# Mutating a nanobody against GH02741p1

Target, GH02741p1 from Endopterygota: MSDTRKDPCKPNACRIQACLTKNHYQEDKCLDVLEAMRQCCLKWHKESLCCSGIDLEKTYLPDASKEKNATGKSNK

Starting nanobody, numbered sequentially along the chain: EVQLVESGGGLVQPGRSLTLSCAASGFISKFFLVGWYRQAPGKQRELVAAIIGGSTDYADSVKGRFTISRDNAKNSIYLQMNSLRPEDTALYYCAAFSLREVKQYWGQGTQVTVSS

Structure prediction before any mutation:
Amino acid sequence: MSDTRKDPCKPNACRIQACLTKNHYQEDKCLDVLEAMRQCCLKWHKESLCCSGIDLEKTYLPDASKEKNATGKSNK
Amino acid sequence: EVQLVESGGGLVQPGRSLTLSCAASGFISKFFLVGWYRQAPGKQRELVAAIIGGSTDYADSVKGRFTISRDNAKNSIYLQMNSLRPEDTALYYCAAFSLREVKQYWGQGTQVTVSS
């Protein structure tokens, strides 16, 4: 149960750290990897310690969501 | 808002040990990444050691010599540095990243100098 090597979201966590380093900790340049982390945590938050403290309901990407209203069928 | 304050730096001889401490003014248990970075003169800031979601990552140059730990009850992060080498000389920064706030926090740094 404490197998952190198999943490399903650890690779996404590492990408966030790498992106922040590459961009001199300008967080707004890393929103895509932050969103990928959130997507991983939507699946795995009960199993991944990397997902601690995340707000699963708040997307990191700016208003790319206009397309989700076009023809999308959202489930209830 | 979180403030991070480092301590424990100093001048030491090669082969000796030093423990760095970082006191946080907020709840560090809510941070996705907590860790230590360093910047030597003329070089870019680099990750030394981090705790990411319960696992630890180390720079290759410090593996087996440095150990990071966290005490959530004391809101503190520690770096045990053993077998220090002159190339470990740097300004060491405590850092924390909040996924919720999308914000990187830094301390002011503590100098570690390893020289004969």
């Amino acid at each position: 149960m404490s197998d952190t090597r198999k943490d399903p979201c650890k690779p996404n966590a590492c990408r966030i750290q790498a992106c922040l380093t590459k961009n001199h900790y300008q967080e707004d340049k890393c929103l895509d990897v932050l969103e990928a982390m959130r997507q991983c945590c939507l699946k795995w938050h009960k199993e991944s310690l990397c997902c601690s403290g995340i707000d699963l309901e708040k997307t990191y990407l700016p208003d790319a969501s206009k397309e989700k209203n076009a023809t999308g069928k959202s489930n209830k | 808002e979180v403030q991070l304050v480092e301590s424990g730096g100093g001048l030491v001889q090669p082969g000796r040990s030093l423990t760095l401490s970082c006191a946080a003014s907020g709840f560090i248990s809510k941070f996705f990444l907590v860790g230590w970075y360093r910047q030597a003169p003329g070089k870019q800031r680099e990750l030394v050691a981090a705790i990411i979601g319960g696992s630890t990552d180390y720079a290759d140059s410090v593996k087996g010599r440095f150990t990071i730990s966290r005490d959530n009850a004391k809101n503190s992060i520690y770096l045990q540095m053993n077998s220090l080498r002159p190339e470990d000389t740097a300004l060491y920064y405590c850092a924390a990243f909040s996924l919720r706030e999308v914000k990187q926090y830094w301390g002011q740094g503590t100098q570690v100098t390893v020289s004969s």

All structures and binding effects described here are computed, with none measured.

## 1. L99T

L99T, in CDR3, leaves predicted affinity about the same. The binder's Leu99 rests against target Ile54 and hydrogen-bonds through its backbone to target Tyr60. Threonine keeps both interactions, meets target Leu34 and bonds to the backbone of target Gly53, while binder Tyr37 gains a hydrogen bond to target Tyr25. These additions may only offset the loss of leucine's larger nonpolar surface. The starting sequence remains the current lead.

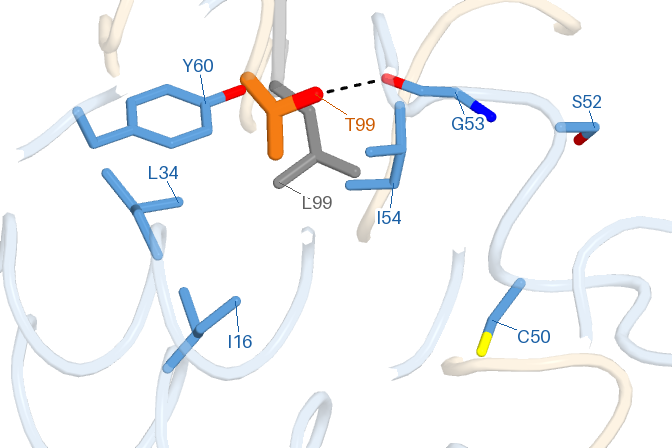
L99T, with the old side chain in gray, the new one in orange, and target residues including Leu34, Gly53, Ile54 and Tyr60 in blue. Here and below, any dashes link polar atoms that lie close in one sampled model; the discussion ignores those that don't recur across predictions.

## 2. L33D and D57L

The variant combining L33D in CDR1 with D57L in CDR2 is predicted to bind worse. Leu33 lies against target Gln17, which aspartate hardly reaches. Asp57 only grazes target Cys14, and leucine there finds no lasting partner. Binder Ile52 picks up contact with Gln17, apparently without making up the difference. Either mutation could be responsible, and both are dropped.

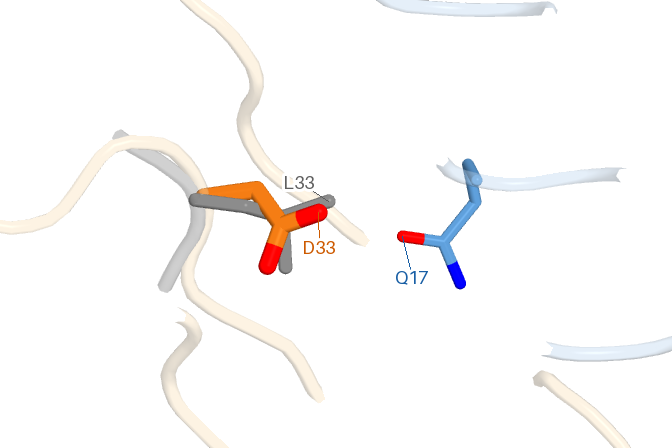
L33D beside target Gln17.

## 3. D57E

With D57E, computed binding is essentially unchanged. Glutamate keeps the negative charge but gives up aspartate's faint contact with target Cys14, and binder Tyr37 again gains a hydrogen bond to target Tyr25. Position 57 seems to contribute little in this background, so the current lead keeps its aspartate.

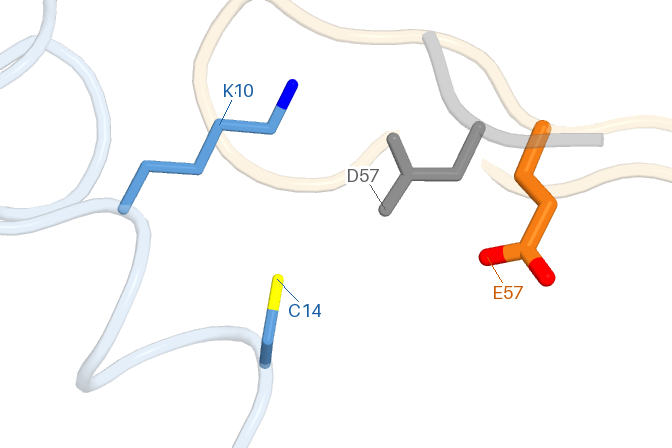
D57E with target Lys10 and Cys14.

## 4. R100F

Predicted affinity decreases with R100F. In CDR3, Arg100 forms a salt bridge with target Asp55 and a hydrogen bond to the backbone of target Gly53. A phenyl ring can supply neither, which plausibly explains the decline, although the mutant complex is too uncertain to show where the ring goes. Arg100 stays.

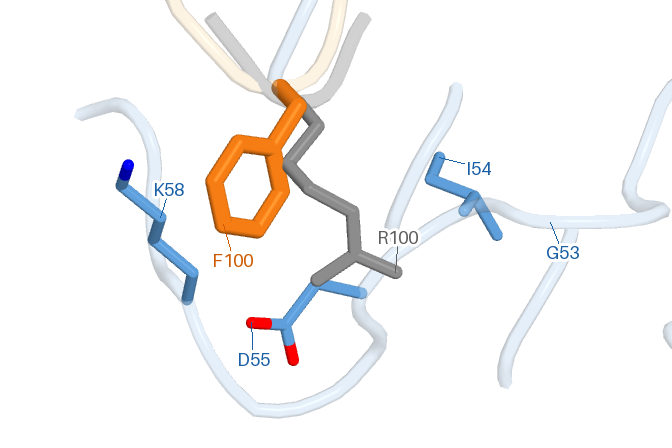
R100F near target Gly53, Ile54, Asp55 and Lys58.

## 5. G53Y

G53Y, in the binder's CDR2, makes computed binding go down. This glycine sits at the edge of contact with target Asp7, Leu49 and Cys50. The tyrosine variant cannot be placed reliably, but the ring may be too bulky for the space, or the loop may need a backbone conformation that favors glycine. The mutation is discarded.

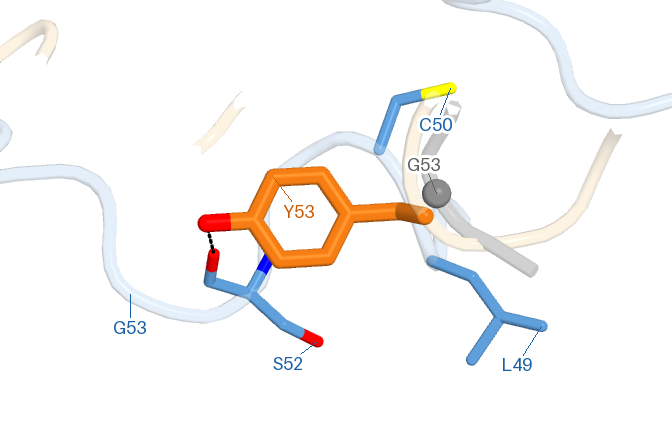
The binder's G53Y with target Leu49, Cys50, Ser52 and Gly53.

## 6. I52W and G53I

Together, I52W and G53I decrease predicted affinity. In the current lead, Ile52 lightly brushes target Ala13 and Cys50, and the neighboring binder Gly53 is similarly peripheral. Enlarging both CDR2 residues yields no dependable binding geometry. Crowding is a reasonable guess, but the tryptophan's effect cannot be separated from the loss of glycine. Neither is kept.

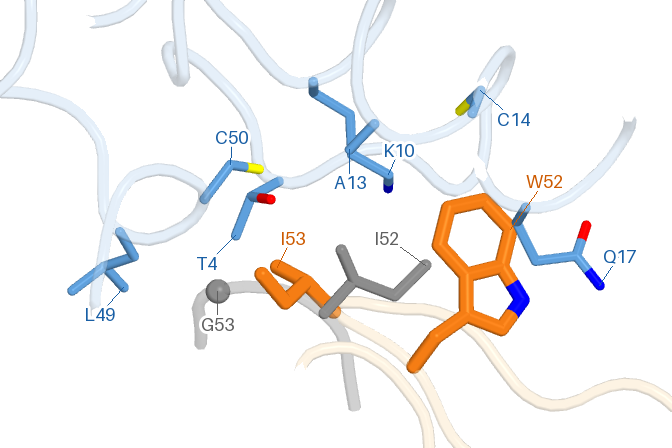
I52W and G53I among target residues including Lys10, Ala13, Gln17, Leu49 and Cys50.

## 7. L33N

The L33N variant is predicted to bind about as well as the current lead. Where leucine packs against target Gln17, asparagine hydrogen-bonds to it, and binder Tyr37 adds a bond to target Tyr25. Glutamine offers both a nonpolar stem and a polar amide, so the two ways of engaging it may be worth about the same. Leu33 is retained.

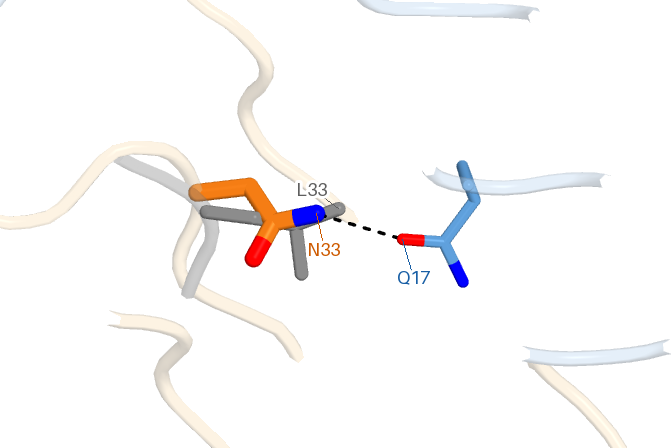
L33N next to target Gln17.

## 8. G53W and V102Y

Computed binding goes down when G53W is paired with V102Y. Val102 in CDR3 fits against target Glu27 and Tyr60, while the CDR2 glycine skims target Asp7, Leu49 and Cys50. Both become large aromatics whose positions are uncertain. Given the result for G53Y, the tryptophan could account for the decline alone, so this says little about Tyr102. The current lead stands.

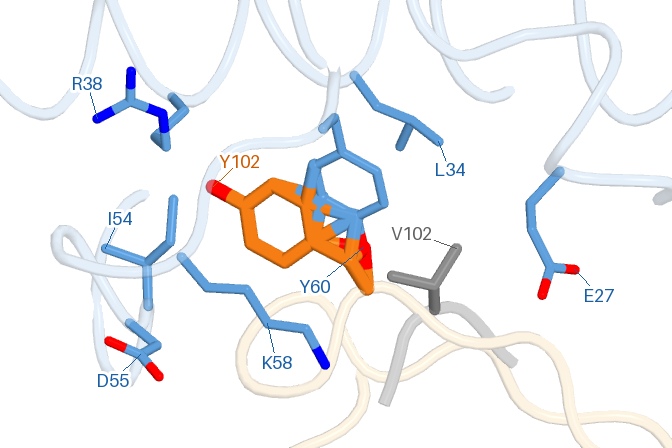
V102Y with target residues including Glu27, Leu34 and Tyr60.

## 9. F32L

F32L, in CDR1, increases predicted affinity and gives a new current lead. Phe32 occupies a hydrophobic patch formed by target Ala13, Ile16, Met37 and Cys50, and leucine contacts the same residues. Meanwhile binder Phe97 trades its contact with target Glu27 for one with Ile16. The smaller, aliphatic side chain may fit the patch more comfortably and let Phe97 settle onto a more hydrophobic partner.

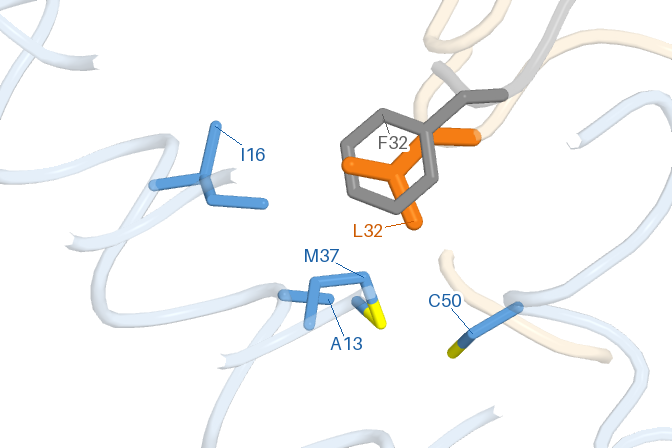
F32L amid target Ala13, Ile16, Met37 and Cys50.

## 10. D57Q

On the Leu32 background, the D57Q variant is predicted to bind worse. Binder Asp57 now forms a salt bridge with target Lys10, which it did not in the starting model. Neutral glutamine loses that pairing and makes only glancing contact with target Gln17. The missing charge is the likely cost, consistent with the earlier tolerance of glutamate. Asp57 stays.

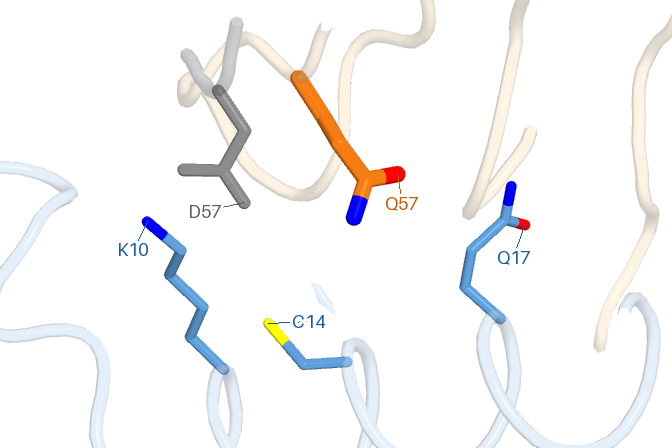
D57Q with target Lys10, Cys14 and Gln17.

## 11. L33H and F97N

L33H with F97N brings a large decrease in predicted affinity. In the current lead, Leu33 contacts target Gln17, and Phe97 in CDR3 covers target Ile16, Leu20 and Leu34. The variant has no trustworthy docked arrangement. A small amide is a poor substitute for a ring on that aliphatic surface, which makes F97N the stronger suspect, though it is not tested alone. Both mutations are dropped.

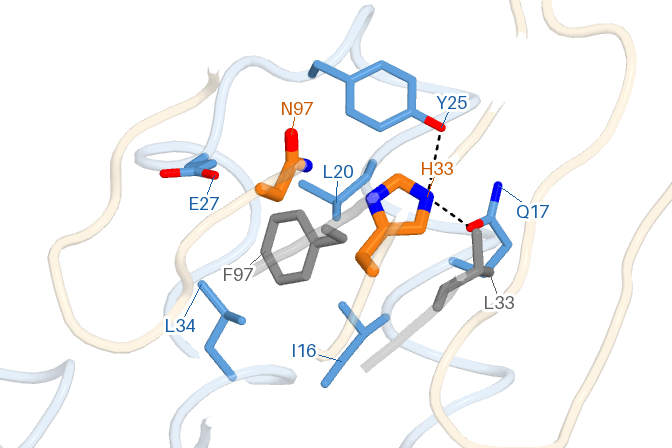
F97N and L33H with target residues including Ile16, Gln17, Leu20 and Leu34.

## 12. L32H and R100M

The variant carrying L32H and R100M is predicted to bind far worse and is set aside. Polar histidine replaces the leucine that sits on target Ala13, Ile16, Met37 and Cys50. Methionine lacks the donor groups with which Arg100 bonds to the backbone of target Gly53. Both changes could hurt, but neither new side chain is placed with confidence, and their shares are unknown.

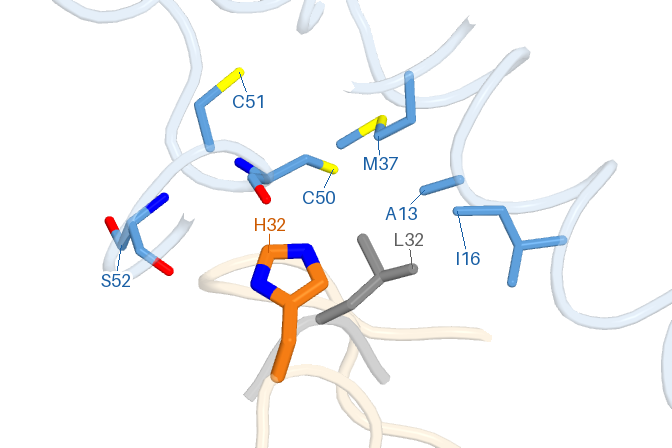
L32H with target residues including Ala13, Ile16, Met37 and Cys50.

## 13. K30G

With K30G in CDR1, computed binding goes up. Lys30 has only marginal contact with target Ser52 and Gly53, whereas Gly30 makes a backbone-to-backbone hydrogen bond with that target glycine. Removing the side chain probably lets the two loops approach more easily. K30G joins F32L in the current lead.

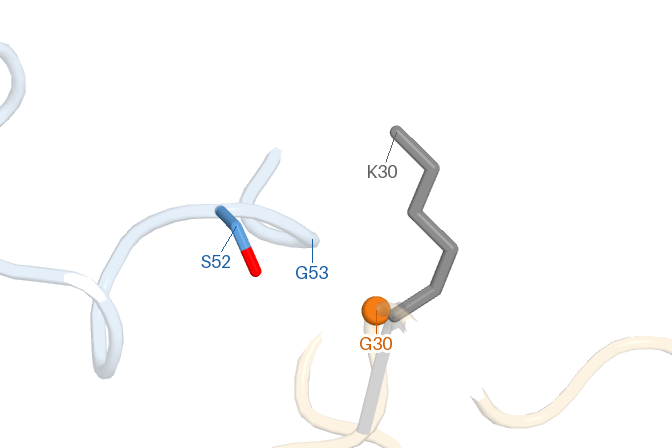
K30G beside target Ser52 and Gly53.

## 14. L33I and Q104M

Predicted affinity increases when L33I in CDR1 is combined with Q104M in CDR3. The local contacts do not explain why: Ile33 still lies against target Gln17, and Met104 retains both the packing on target Tyr25 and the backbone hydrogen bond to target Glu27.

The gains appear in the binder's framework, where Tyr37 bonds to target Gln17, and Arg45 both packs against target Tyr25 and forms a backbone hydrogen bond with it. The nanobody may be seated a little differently, though neither mutation can be credited alone. Both enter the current lead.

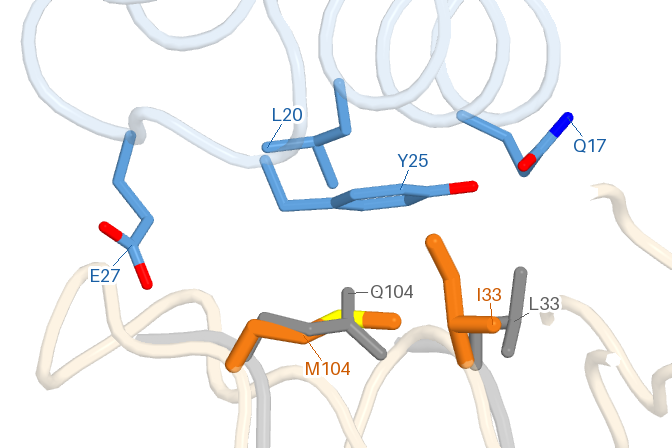
Q104M and L33I with target Gln17, Leu20, Tyr25 and Glu27.

## 15. G30R and S55G

G30R together with S55G sends computed binding down. In the current lead, Gly30 now only brushes target Ser52 and Gly53, so its backbone bond seems fragile. Arginine there finds no stable partner. In CDR2, replacing Ser55 removes a hydrogen bond to target Lys10, leaving faint contacts with that lysine and target Thr4.

Binder Asp57 also loses its salt bridge to Lys10, and binder Arg45 its bond to target Tyr25, although Leu99 gains packing on target Tyr60. A looser hold on Lys10 may matter, but either mutation could contribute, and neither is kept.

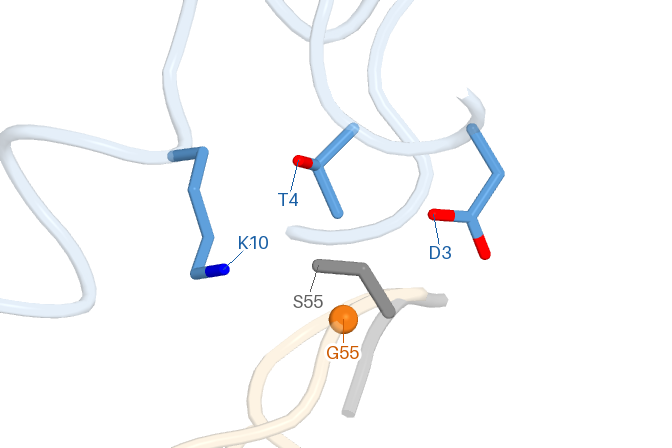
S55G near target Asp3, Thr4 and Lys10.

## 16. S55W

The S55W variant is predicted to bind worse. Tryptophan spreads across target Arg5, Asp7 and Lys10 at the expense of serine's hydrogen bond to Lys10. Binder Arg100 gains packing on target Asp55, but the framework loses the Tyr37 bond to target Gln17 and the Arg45 contacts with target Tyr25. A large ring on this charged surface appears to be a poor exchange for those interactions, and Ser55 stays.

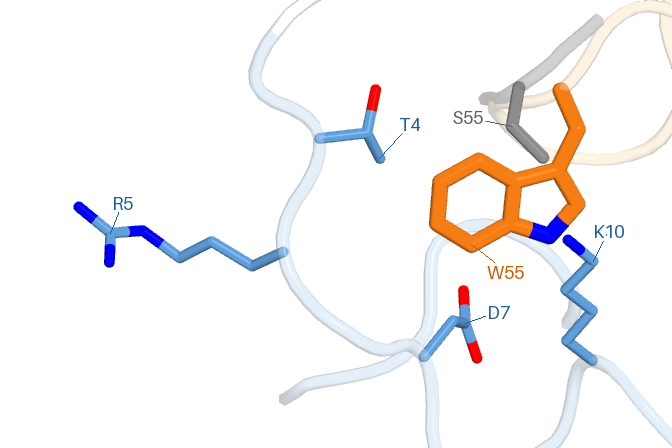
S55W with target Thr4, Arg5, Asp7 and Lys10.

## 17. L99D

L99D decreases predicted affinity. Aspartate preserves the backbone hydrogen bond to target Tyr60 but loses leucine's packing against target Met37 and Ile54. Binder Arg100 gains a salt bridge with target Asp55, while framework Arg45 and Leu47 lose contact with target Tyr25 and Gln17, respectively. Since threonine was tolerated earlier, the problem is probably charge on a nonpolar surface more than reduced size. The current lead keeps Leu99.

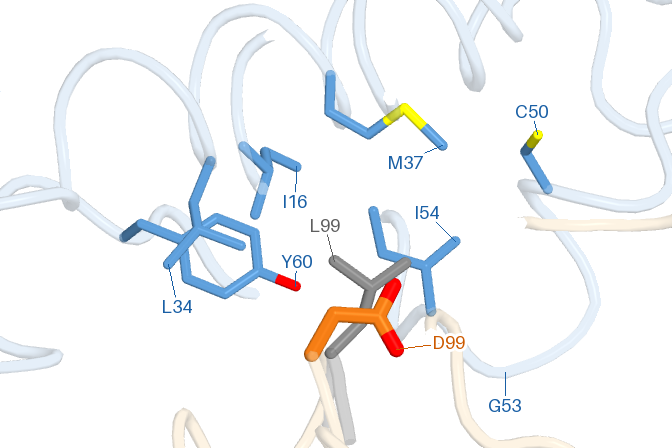
L99D among target residues including Met37, Ile54 and Tyr60.

## 18. G30E

Computed binding goes down with G30E. Glutamate only grazes target Ser52, glycine's light contact with target Gly53 disappears, and binder Arg45 loses its backbone bond to target Tyr25. Glycine has now outperformed both lysine and glutamate here, suggesting that small size or backbone freedom matters more than the sign of the charge. Gly30 is retained.

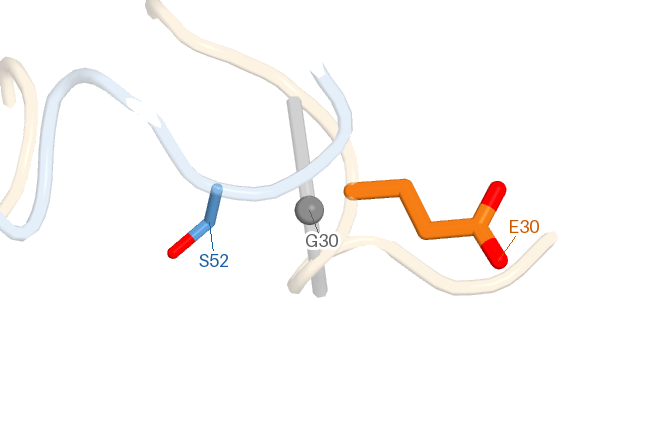
G30E beside target Ser52.

## 19. G53K

With G53K, the nanobody is predicted to bind far worse. Lysine packs against target Leu49 and Cys50, which glycine scarcely reaches, and binder Leu99 adds packing on target Tyr60. However, binder Asp57 loses its salt bridge to target Lys10, and Arg45 loses its hold on target Tyr25. A side chain here may distort CDR2 or shift the whole binder, which would fit the decline in every variant that replaces this glycine. The mutation is dropped.

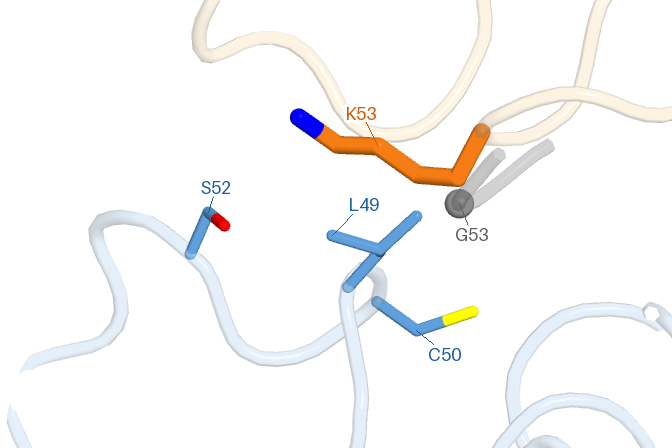
The binder's G53K with target Leu49, Cys50 and Ser52.

## The final design

The best design overall is variant 14, which carries K30G, F32L, L33I and Q104M. It is predicted to bind far better than the starting nanobody, and its interface is modelled with confidence.

Final sequence: EVQLVESGGGLVQPGRSLTLSCAASGFISGFLIVGWYRQAPGKQRELVAAIIGGSTDYADSVKGRFTISRDNAKNSIYLQMNSLRPEDTALYYCAAFSLREVKMYWGQGTQVTVSS

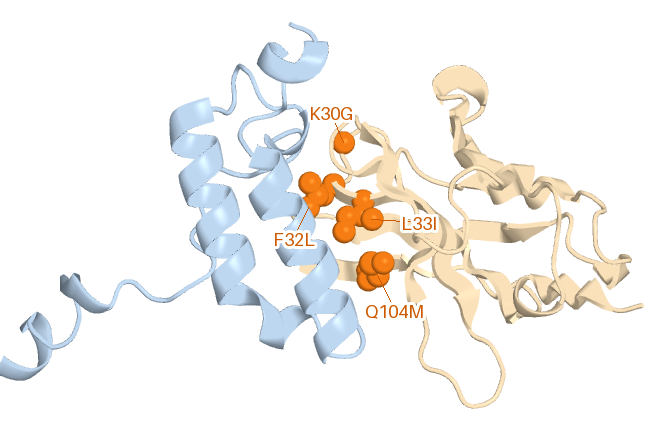
The whole final complex, with the target in pale blue, the binder in pale orange and the side chains that differ from the start as orange spheres.

## What this target wants from a binder

The predictions favor a hydrophobic center with well-fitted side chains. Binder position 32 meets target Ala13, Ile16, Met37 and Cys50, and does better with leucine than phenylalanine. Phe97 covers target Ile16, Leu20 and Leu34, and Val102 meets target Glu27, Leu34 and Tyr60. Position 99, against target Ile54, accepts leucine or threonine.

Around this center, the models favor a small hydrogen-bonding residue and an acid, Ser55 and Asp57, facing target Lys10. Binder Ile33, Leu47 and Ile52 pack around target Gln17, with Tyr37 supplying a hydrogen bond. Target Tyr25 is held by Tyr37, Arg45, Met104 and Trp106, so the framework carries a substantial part of the interface. Arginine suits position 100, where it bonds to the target's backbone.

For predicted affinity, binder positions 30 and 53 are best as glycine. The changes to avoid are a negative charge at 99, loss of the acid at 57, aromatic bulk at 55 or 100 and, on the less direct evidence of paired mutations, polar residues at 32 and 97. Extra contact from a larger side chain is not favored when it comes at the expense of the interactions with target Lys10 and Tyr25.